# Side-chain edits in a minibinder against a POTRA domain-containing protein

A tryptophan flanked by two tyrosines marks the binding site on the target, a POTRA domain-containing protein from Comamonadaceae. It lies in a β-strand that pairs with the first strand of an 86-residue minibinder. All structures here are computed, so every effect on binding is predicted rather than measured.

Target sequence, possibly a single domain: MPKSCPEKKKYRVLLKRAALAIALIVGGWYFVTPTYDRSHYSPRRVYRLDYYEASWLQRLTHMDMRYPHVIRLYRVEPRTLLGTSDVVDLWINGQLYWYLNPPMNKVRVGRDVVFENIPPECADCPPLTDAEIMP

Starting binder: MKSAYEEIRKKGYNILQMIDPEKGEPVPAFEDKEGNIFVIYPNKKPVEVEVFTKDIVMVFTIKNKDKKTTLEILEEAVKEFKKKKQ

Backbone model:
Amino acid sequence: MPKSCPEKKKYRVLLKRAALAIALIVGGWYFVTPTYDRSHYSPRRVYRLDYYEASWLQRLTHMDMRYPHVIRLYRVEPRTLLGTSDVVDLWINGQLYWYLNPPMNKVRVGRDVVFENIPPECADCPPLTDAEIMP
Amino acid sequence: MKSAYEEIRKKGYNILQMIDPEKGEPVPAFEDKEGNIFVIYPNKKPVEVEVFTKDIVMVFTIKNKDKKTTLEILEEAVKEFKKKKQ
Repeated sequence: MPKSCPEKKKYRVLLKRAALAIALIVGGWYFVTPTYDRSHYSPRRVYRLDYYEASWLQRLTHMDMRYPHVIRLYRVEPRTLLGTSDVVDLWINGQLYWYLNPPMNKVRVGRDVVFENIPPECADCPPLTDAEIMP
Repeated sequence: MKSAYEEIRKKGYNILQMIDPEKGEPVPAFEDKEGNIFVIYPNKKPVEVEVFTKDIVMVFTIKNKDKKTTLEILEEAVKEFKKKKQ
């Protein structure tokens, strides 16, 4: 039966400390990372909104909200982040509005999220038809 | 030929597509200069128009929808909205 020695006890202590450090790093990462929820595309699919549920840290600082989210606006190709919102409550004001007048100049989610100065989806295309507005 | 929405735009409305994030179905919406948003549900029977103001949401039904254009539905909803606001 091999005897326990100081080197083996020291090695066990180092492994336990390493495991704890990894757990804290992983736990910390999950605490501050928003969770993807869903996406919505613009009418011609040039732009996309990605919705994320707020992180645990953000929830702690926004406990008065029922459905706290962060919303990110992307151009689809090349994939480019154009803007990100503050934490907003989607419980009552989650309606998504795409402004369709040429040039398209904004997209809005409820009253609190506005992304302005968005270039038109297509600079030389005719205006959207009635069928394209309401497919 | 002109889009029916172009006539509405010329009357000073912004043309919007509204998407309910849970249902995902797009419907037409129109923003006036005061920021009131008129959302038209043309597939409901009777046709409904929801008006989102700064403070409240109002709902109106529009009769005789089979004979009415989108502009006529919007104008009727604006008329009913102005009656209740006064």

At the outset, binder I15, Q17 and I19 form backbone hydrogen bonds with target L100, W98 and L96, while the binder's first helix meets target N101, D130 and I133. Each mutant is made from and compared with the working design, the best sequence so far.

## N14→E

N14→E, in the binder's first strand, comes out behind in the prediction. Glutamate rests against target Y99 just as asparagine does, so the contacts do not explain the loss. The added negative charge may be unwelcome here.

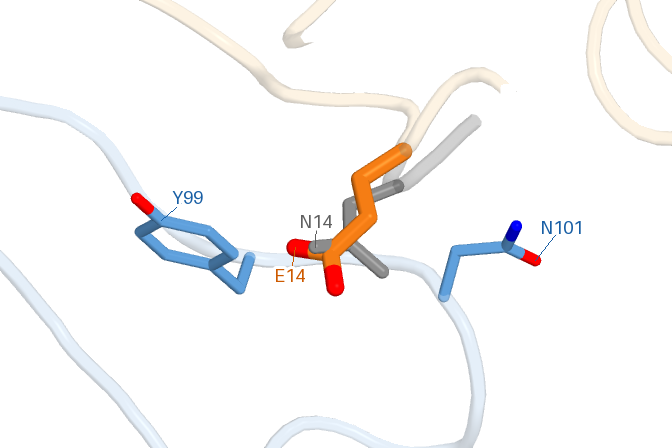
Binder N14→E near target Y99 and N101, with the old side chain gray, the new one orange and target residues blue. Dashes in these pictures mark polar contacts in a single prediction; the text follows the consensus of the predictions, so the two can differ.

## N14→Y

The N14→Y mutant scores below the working design. Tyrosine keeps the contact with target Y99 but finds no further partner, suggesting that the ring adds bulk for no return.

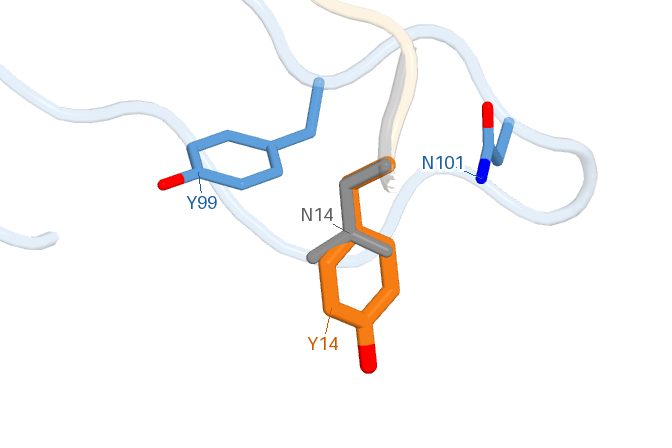
Binder N14→Y beside target Y99 and N101.

## L16→S

L16→S, in the middle of the first strand, falls far behind in the prediction. Leucine lies against target Y97 and Y99. Serine still reaches both, but its small polar side chain probably covers the rings poorly. Packing is also lost between binder I15 and target N101, and between binder E31 and target Y99.

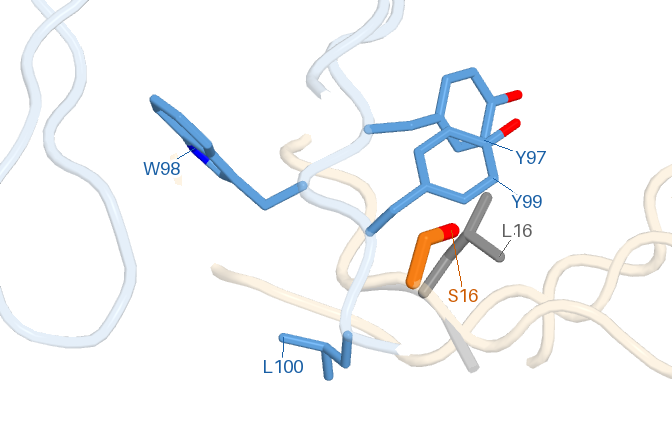
Binder L16→S with target Y97, W98, Y99 and L100.

## L16→K

With L16→K, the binder scores far below the working design. It cannot be placed reliably on the target, so its contacts are unknown. A plausible cause is the cost of putting a charge where leucine covers target Y97 and Y99.

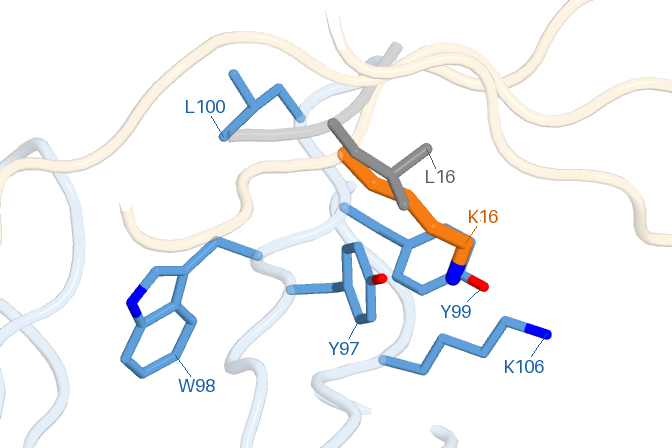
Binder L16→K, overlaid on the earlier design's pose, near target Y97, Y99 and K106.

## P28→Q

P28→Q, in the second strand, scores about level with the working design and is not kept. Proline and glutamine both touch target M134, so this contact does not appear to need the proline ring.

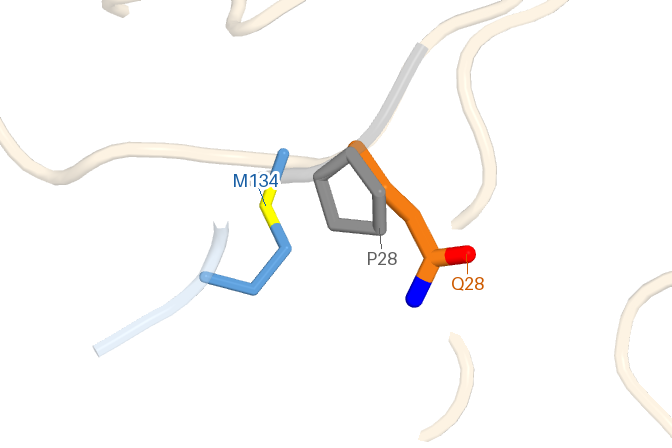
Binder P28→Q next to target M134.

## L16→F

The prediction puts L16→F far behind. Leucine's fit against target Y97 and Y99 gives way to an uncertain binding arrangement. Because phenylalanine is also hydrophobic, the likely problem is shape: its broad, rigid ring may not fit beside the tyrosines.

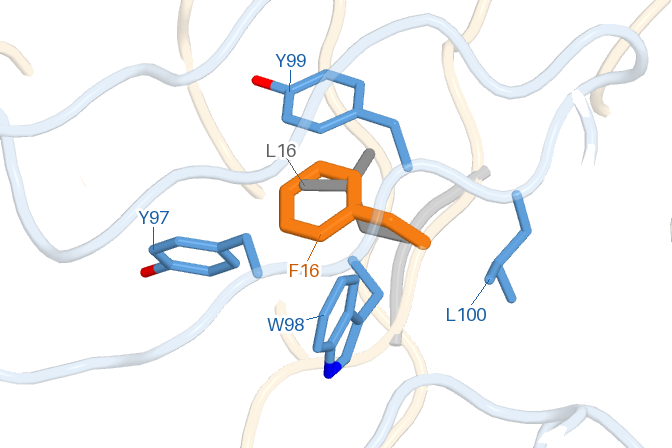
Binder L16→F, superimposed on the earlier design's pose, with target Y97, W98 and Y99.

## E31→F

E31→F, in the second strand, scores far below the working design. Glutamate lies against target Y99, hydrogen-bonds to it and forms a salt bridge with target R108. Phenylalanine touches target Y99 and M104 but makes neither polar interaction, which may account for the drop. Elsewhere, binder P21 gains contact with target Q95, and binder I15 loses its packing against target N101.

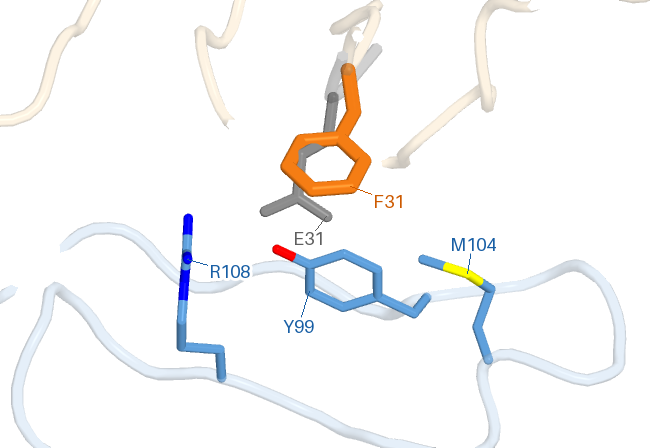
Binder E31→F among target Y99, M104 and R108.

## S3→D

S3→D, in the loop before the first helix, leaves the prediction essentially unchanged and is not adopted. Serine's hydrogen bond to target D130 disappears, and aspartate finds no lasting partner. That bond may be dispensable, or offset by new packing between binder Q17 and target I133.

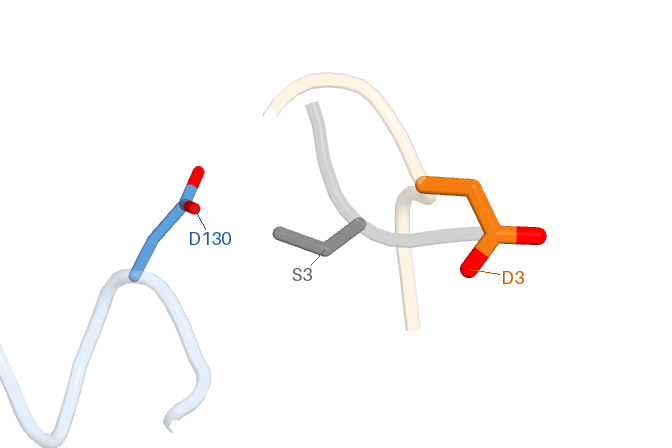
Binder S3→D near target D130.

## I15→P

The first-strand mutant I15→P comes out far behind in the prediction. Isoleucine meets target L100 and N101 through both packing and backbone hydrogen bonds, whereas proline only grazes them and target I133. Binder R9 also loses contact with target N101. Proline has no backbone NH to donate and restricts the chain's geometry, so it probably disrupts the strand pairing.

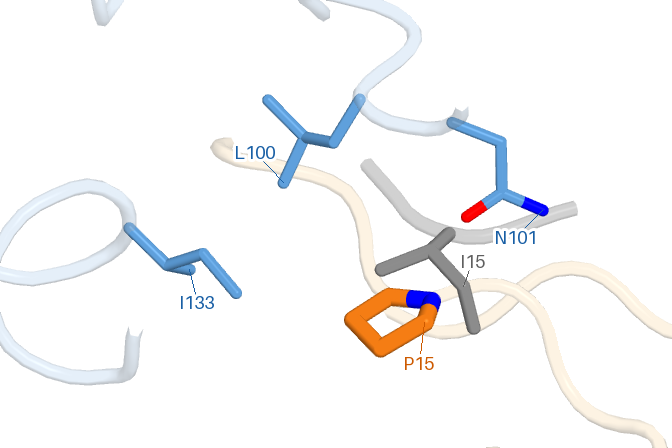
Binder I15→P with target L100, N101 and I133.

## P26→D

P26→D, in the loop before the second strand, scores far below the working design. Proline sits against target P135, the last residue of that sequence, while the mutant yields no dependable model of the complex. Aspartate may loosen the loop or bring charge to a nonpolar contact, but neither explanation is established.

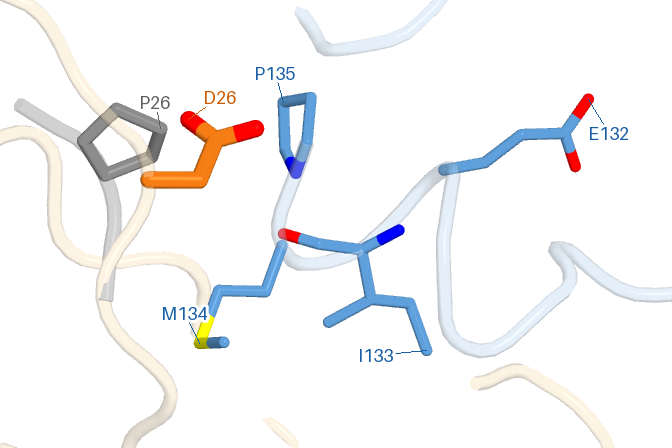
Binder P26→D, placed on the earlier design's pose, near target E132, M134 and P135.

## N14→Q

N14→Q roughly ties with the working design, and asparagine stays. Glutamine preserves the contact with target Y99, as do glutamate and tyrosine. Since only glutamine does so without a penalty, the position seems to prefer a neutral amide.

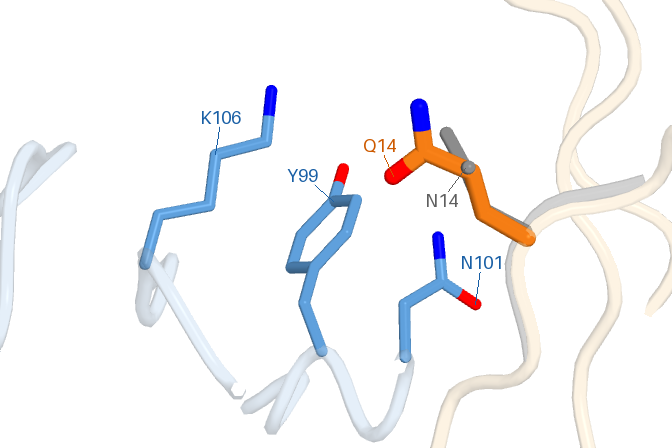
Binder N14→Q alongside target Y99, N101 and K106.

## F52→K

F52→K, in the fourth strand, comes out ahead in the prediction and enters the working design. Phenylalanine only brushes target Q95 and Y97, whereas lysine hydrogen-bonds to Q95. A long, flexible donor apparently suits this polar spot better than a ring that makes little contact.

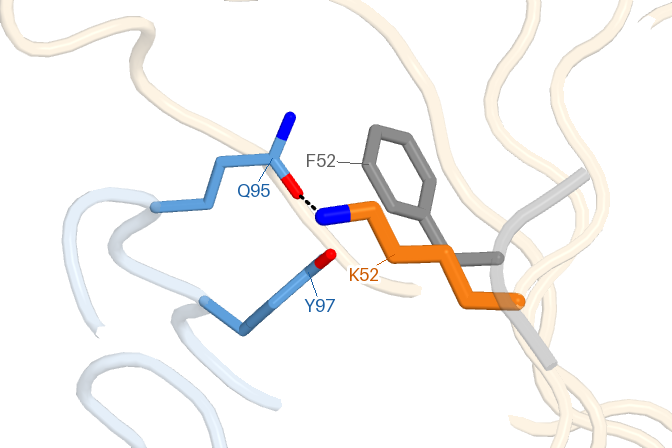
Binder F52→K beside target Q95 and Y97.

## P21→F

P21→F, in the loop after the first strand, scores above the working design and is carried forward with K52. Proline touches only target G94 and Q95. Phenylalanine nestles among target R38, Y51, Y67, H69, L90 and G94, and its backbone hydrogen-bonds to R38 and G94. The ring probably fills a partly aromatic pocket that proline leaves open.

The wider interface shifts too. Binder E22 gains a hydrogen bond to target Y67, binder I15 pairs with the backbone of target N101, and binder Q17 settles against target W98. Binder P26 and P42 lose their respective contacts with target P135 and M134.

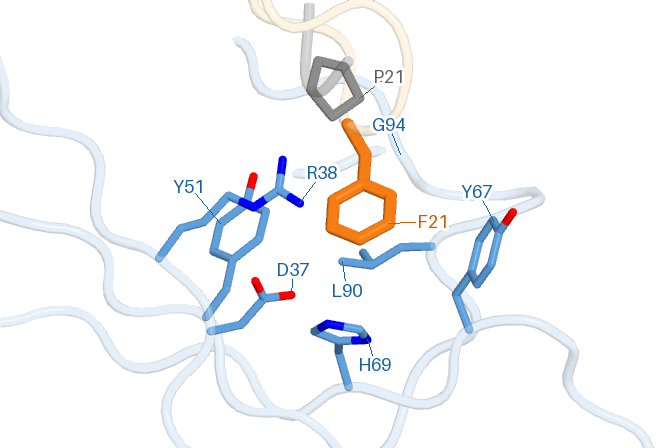
Binder P21→F with target R38, Y51, Y67, H69, L90 and G94.

## E31→Y

E31→Y scores below the updated working design. In that design, glutamate touches and hydrogen-bonds to target Y99, without the earlier salt bridge to target R108. Tyrosine keeps the packing but not the bond, suggesting that its hydroxyl cannot stand in for the carboxylate. Contacts of binder N14 and I15 also rearrange around target L100 and N101.

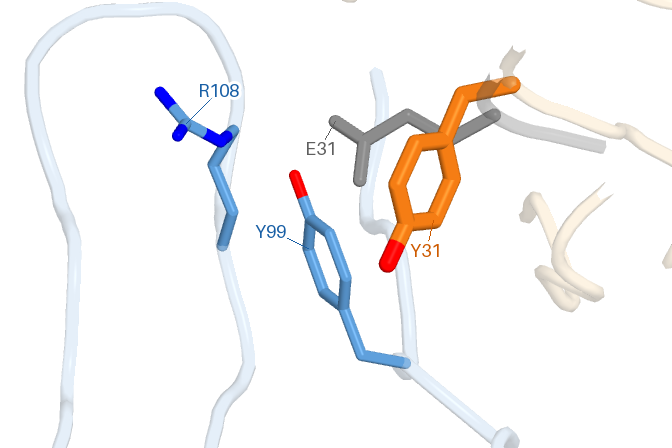
Binder E31→Y near target Y99 and R108.

## L16→M

The L16→M mutant comes out about even in the prediction, so leucine remains. Both side chains contact target Y97, W98 and Y99, although the mutant loses the backbone pairing of binder I15 with target N101. Unlike serine, lysine or phenylalanine, methionine is at once nonpolar, flexible and close to leucine in size, which likely explains the tolerance.

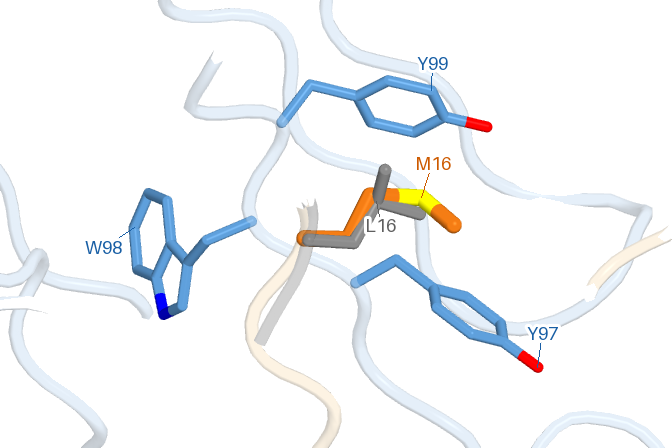
Binder L16→M against target Y97, W98 and Y99.

## F21→M

F21→M falls behind the working design in the prediction. Methionine retains the backbone hydrogen bonds and the packing against target R38, Y51 and G94, but not the contacts with target Y67, H69 and L90. Its slimmer side chain seems to underfill the pocket. Binder P26 regains target P135, while binder I15, I19 and E22 lose interactions with target N101, H40 and Y67, respectively.

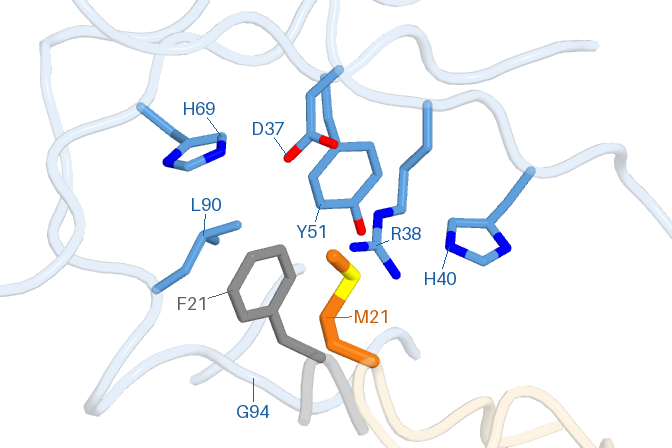
Binder F21→M among target R38, H40, Y51, H69, L90 and G94.

## I15→L

I15→L scores on a par with the working design and is not retained. Leucine keeps the backbone pairing with target L100 and still touches and hydrogen-bonds to target N101, though it gives up target I133. Set against the proline result, this suggests that an intact backbone matters more here than side-chain branching.

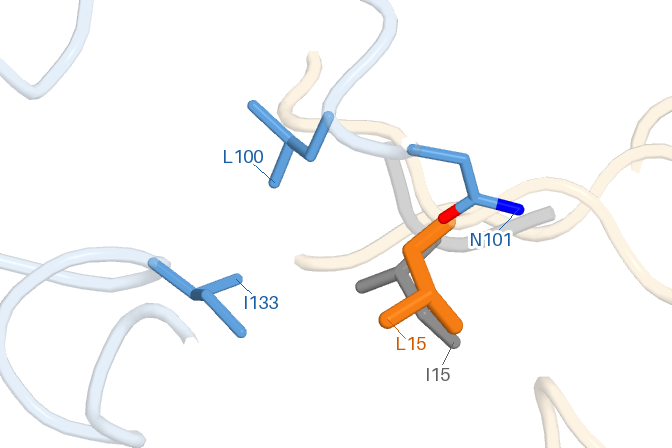
Binder I15→L beside target L100, N101 and I133.

## E31→S

The prediction places E31→S behind the working design. Glutamate's packing and hydrogen bond with target Y99 both vanish, and the shorter serine makes no persistent contact. New hydrogen bonds from binder N14 and I15 to target N101 evidently do not compensate. Phenylalanine, tyrosine and serine all lose the bond to target Y99, making that a plausible common cause.

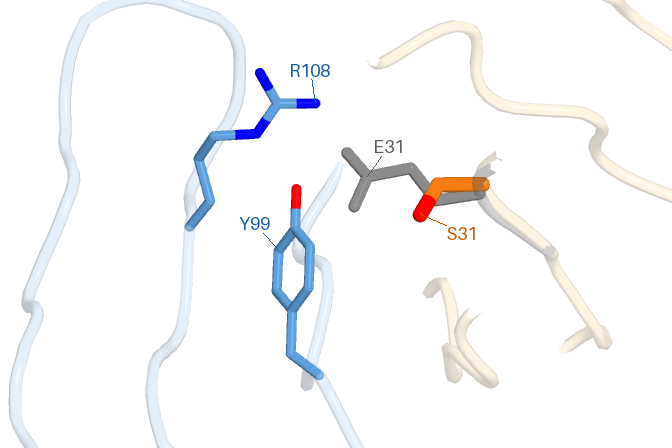
Binder E31→S with target Y99 and R108.

## V39→A

V39→A, in the third strand, makes no appreciable difference to the prediction and is not kept. Valine only skims target Y97, and alanine has no consistent target partner, so the side chain seems to contribute little. Binder E31 recovers its salt bridge with target R108, while binder I15 loses its backbone pairing with target N101.

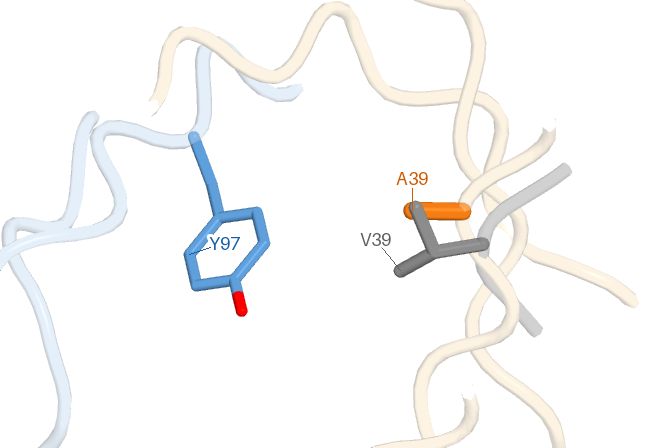
Binder V39→A near target Y97.

## The design with F52→K and P21→F

The best design overall carries F52→K and P21→F. It scores far above the starting binder, and its interface is predicted with confidence.

Final binder: MKSAYEEIRKKGYNILQMIDFEKGEPVPAFEDKEGNIFVIYPNKKPVEVEVKTKDIVMVFTIKNKDKKTTLEILEEAVKEFKKKKQ

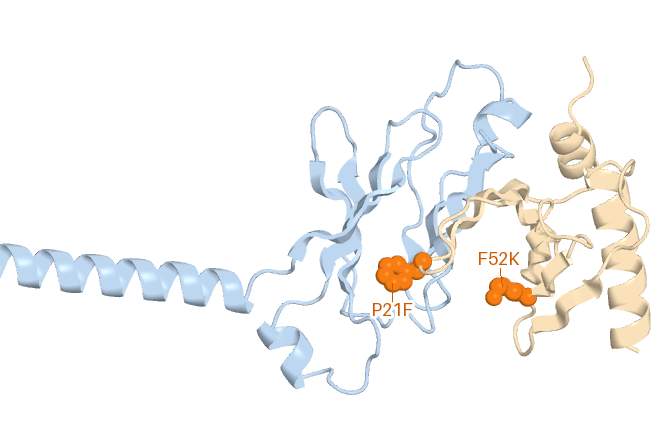
The final complex, with the target pale blue, the binder pale orange and the side chains from F52→K and P21→F as orange spheres.

The predictions favor a binder whose I15, Q17 and I19 pair along the target strand from L96 to N101, with a medium-sized nonpolar side chain, leucine or methionine, at position 16 against target Y97 and Y99. At binder position 21, phenylalanine suits the pocket around target Y51, Y67, H69 and L90 better than proline or methionine. Polar side chains complete the modelled interface: binder E31 bonds to target Y99, binder K52 bonds to target Q95, and a neutral amide suits binder position 14. Binder positions 3, 28 and 39 each tolerate the one edit tried.

On the binder, the predictions argue against proline at 15, a small polar, charged or aromatic side chain at 16, glutamate or tyrosine at 14, and an aromatic residue or serine at 31. They also disfavor aspartate at 26, though that edit is tested only in the starting design.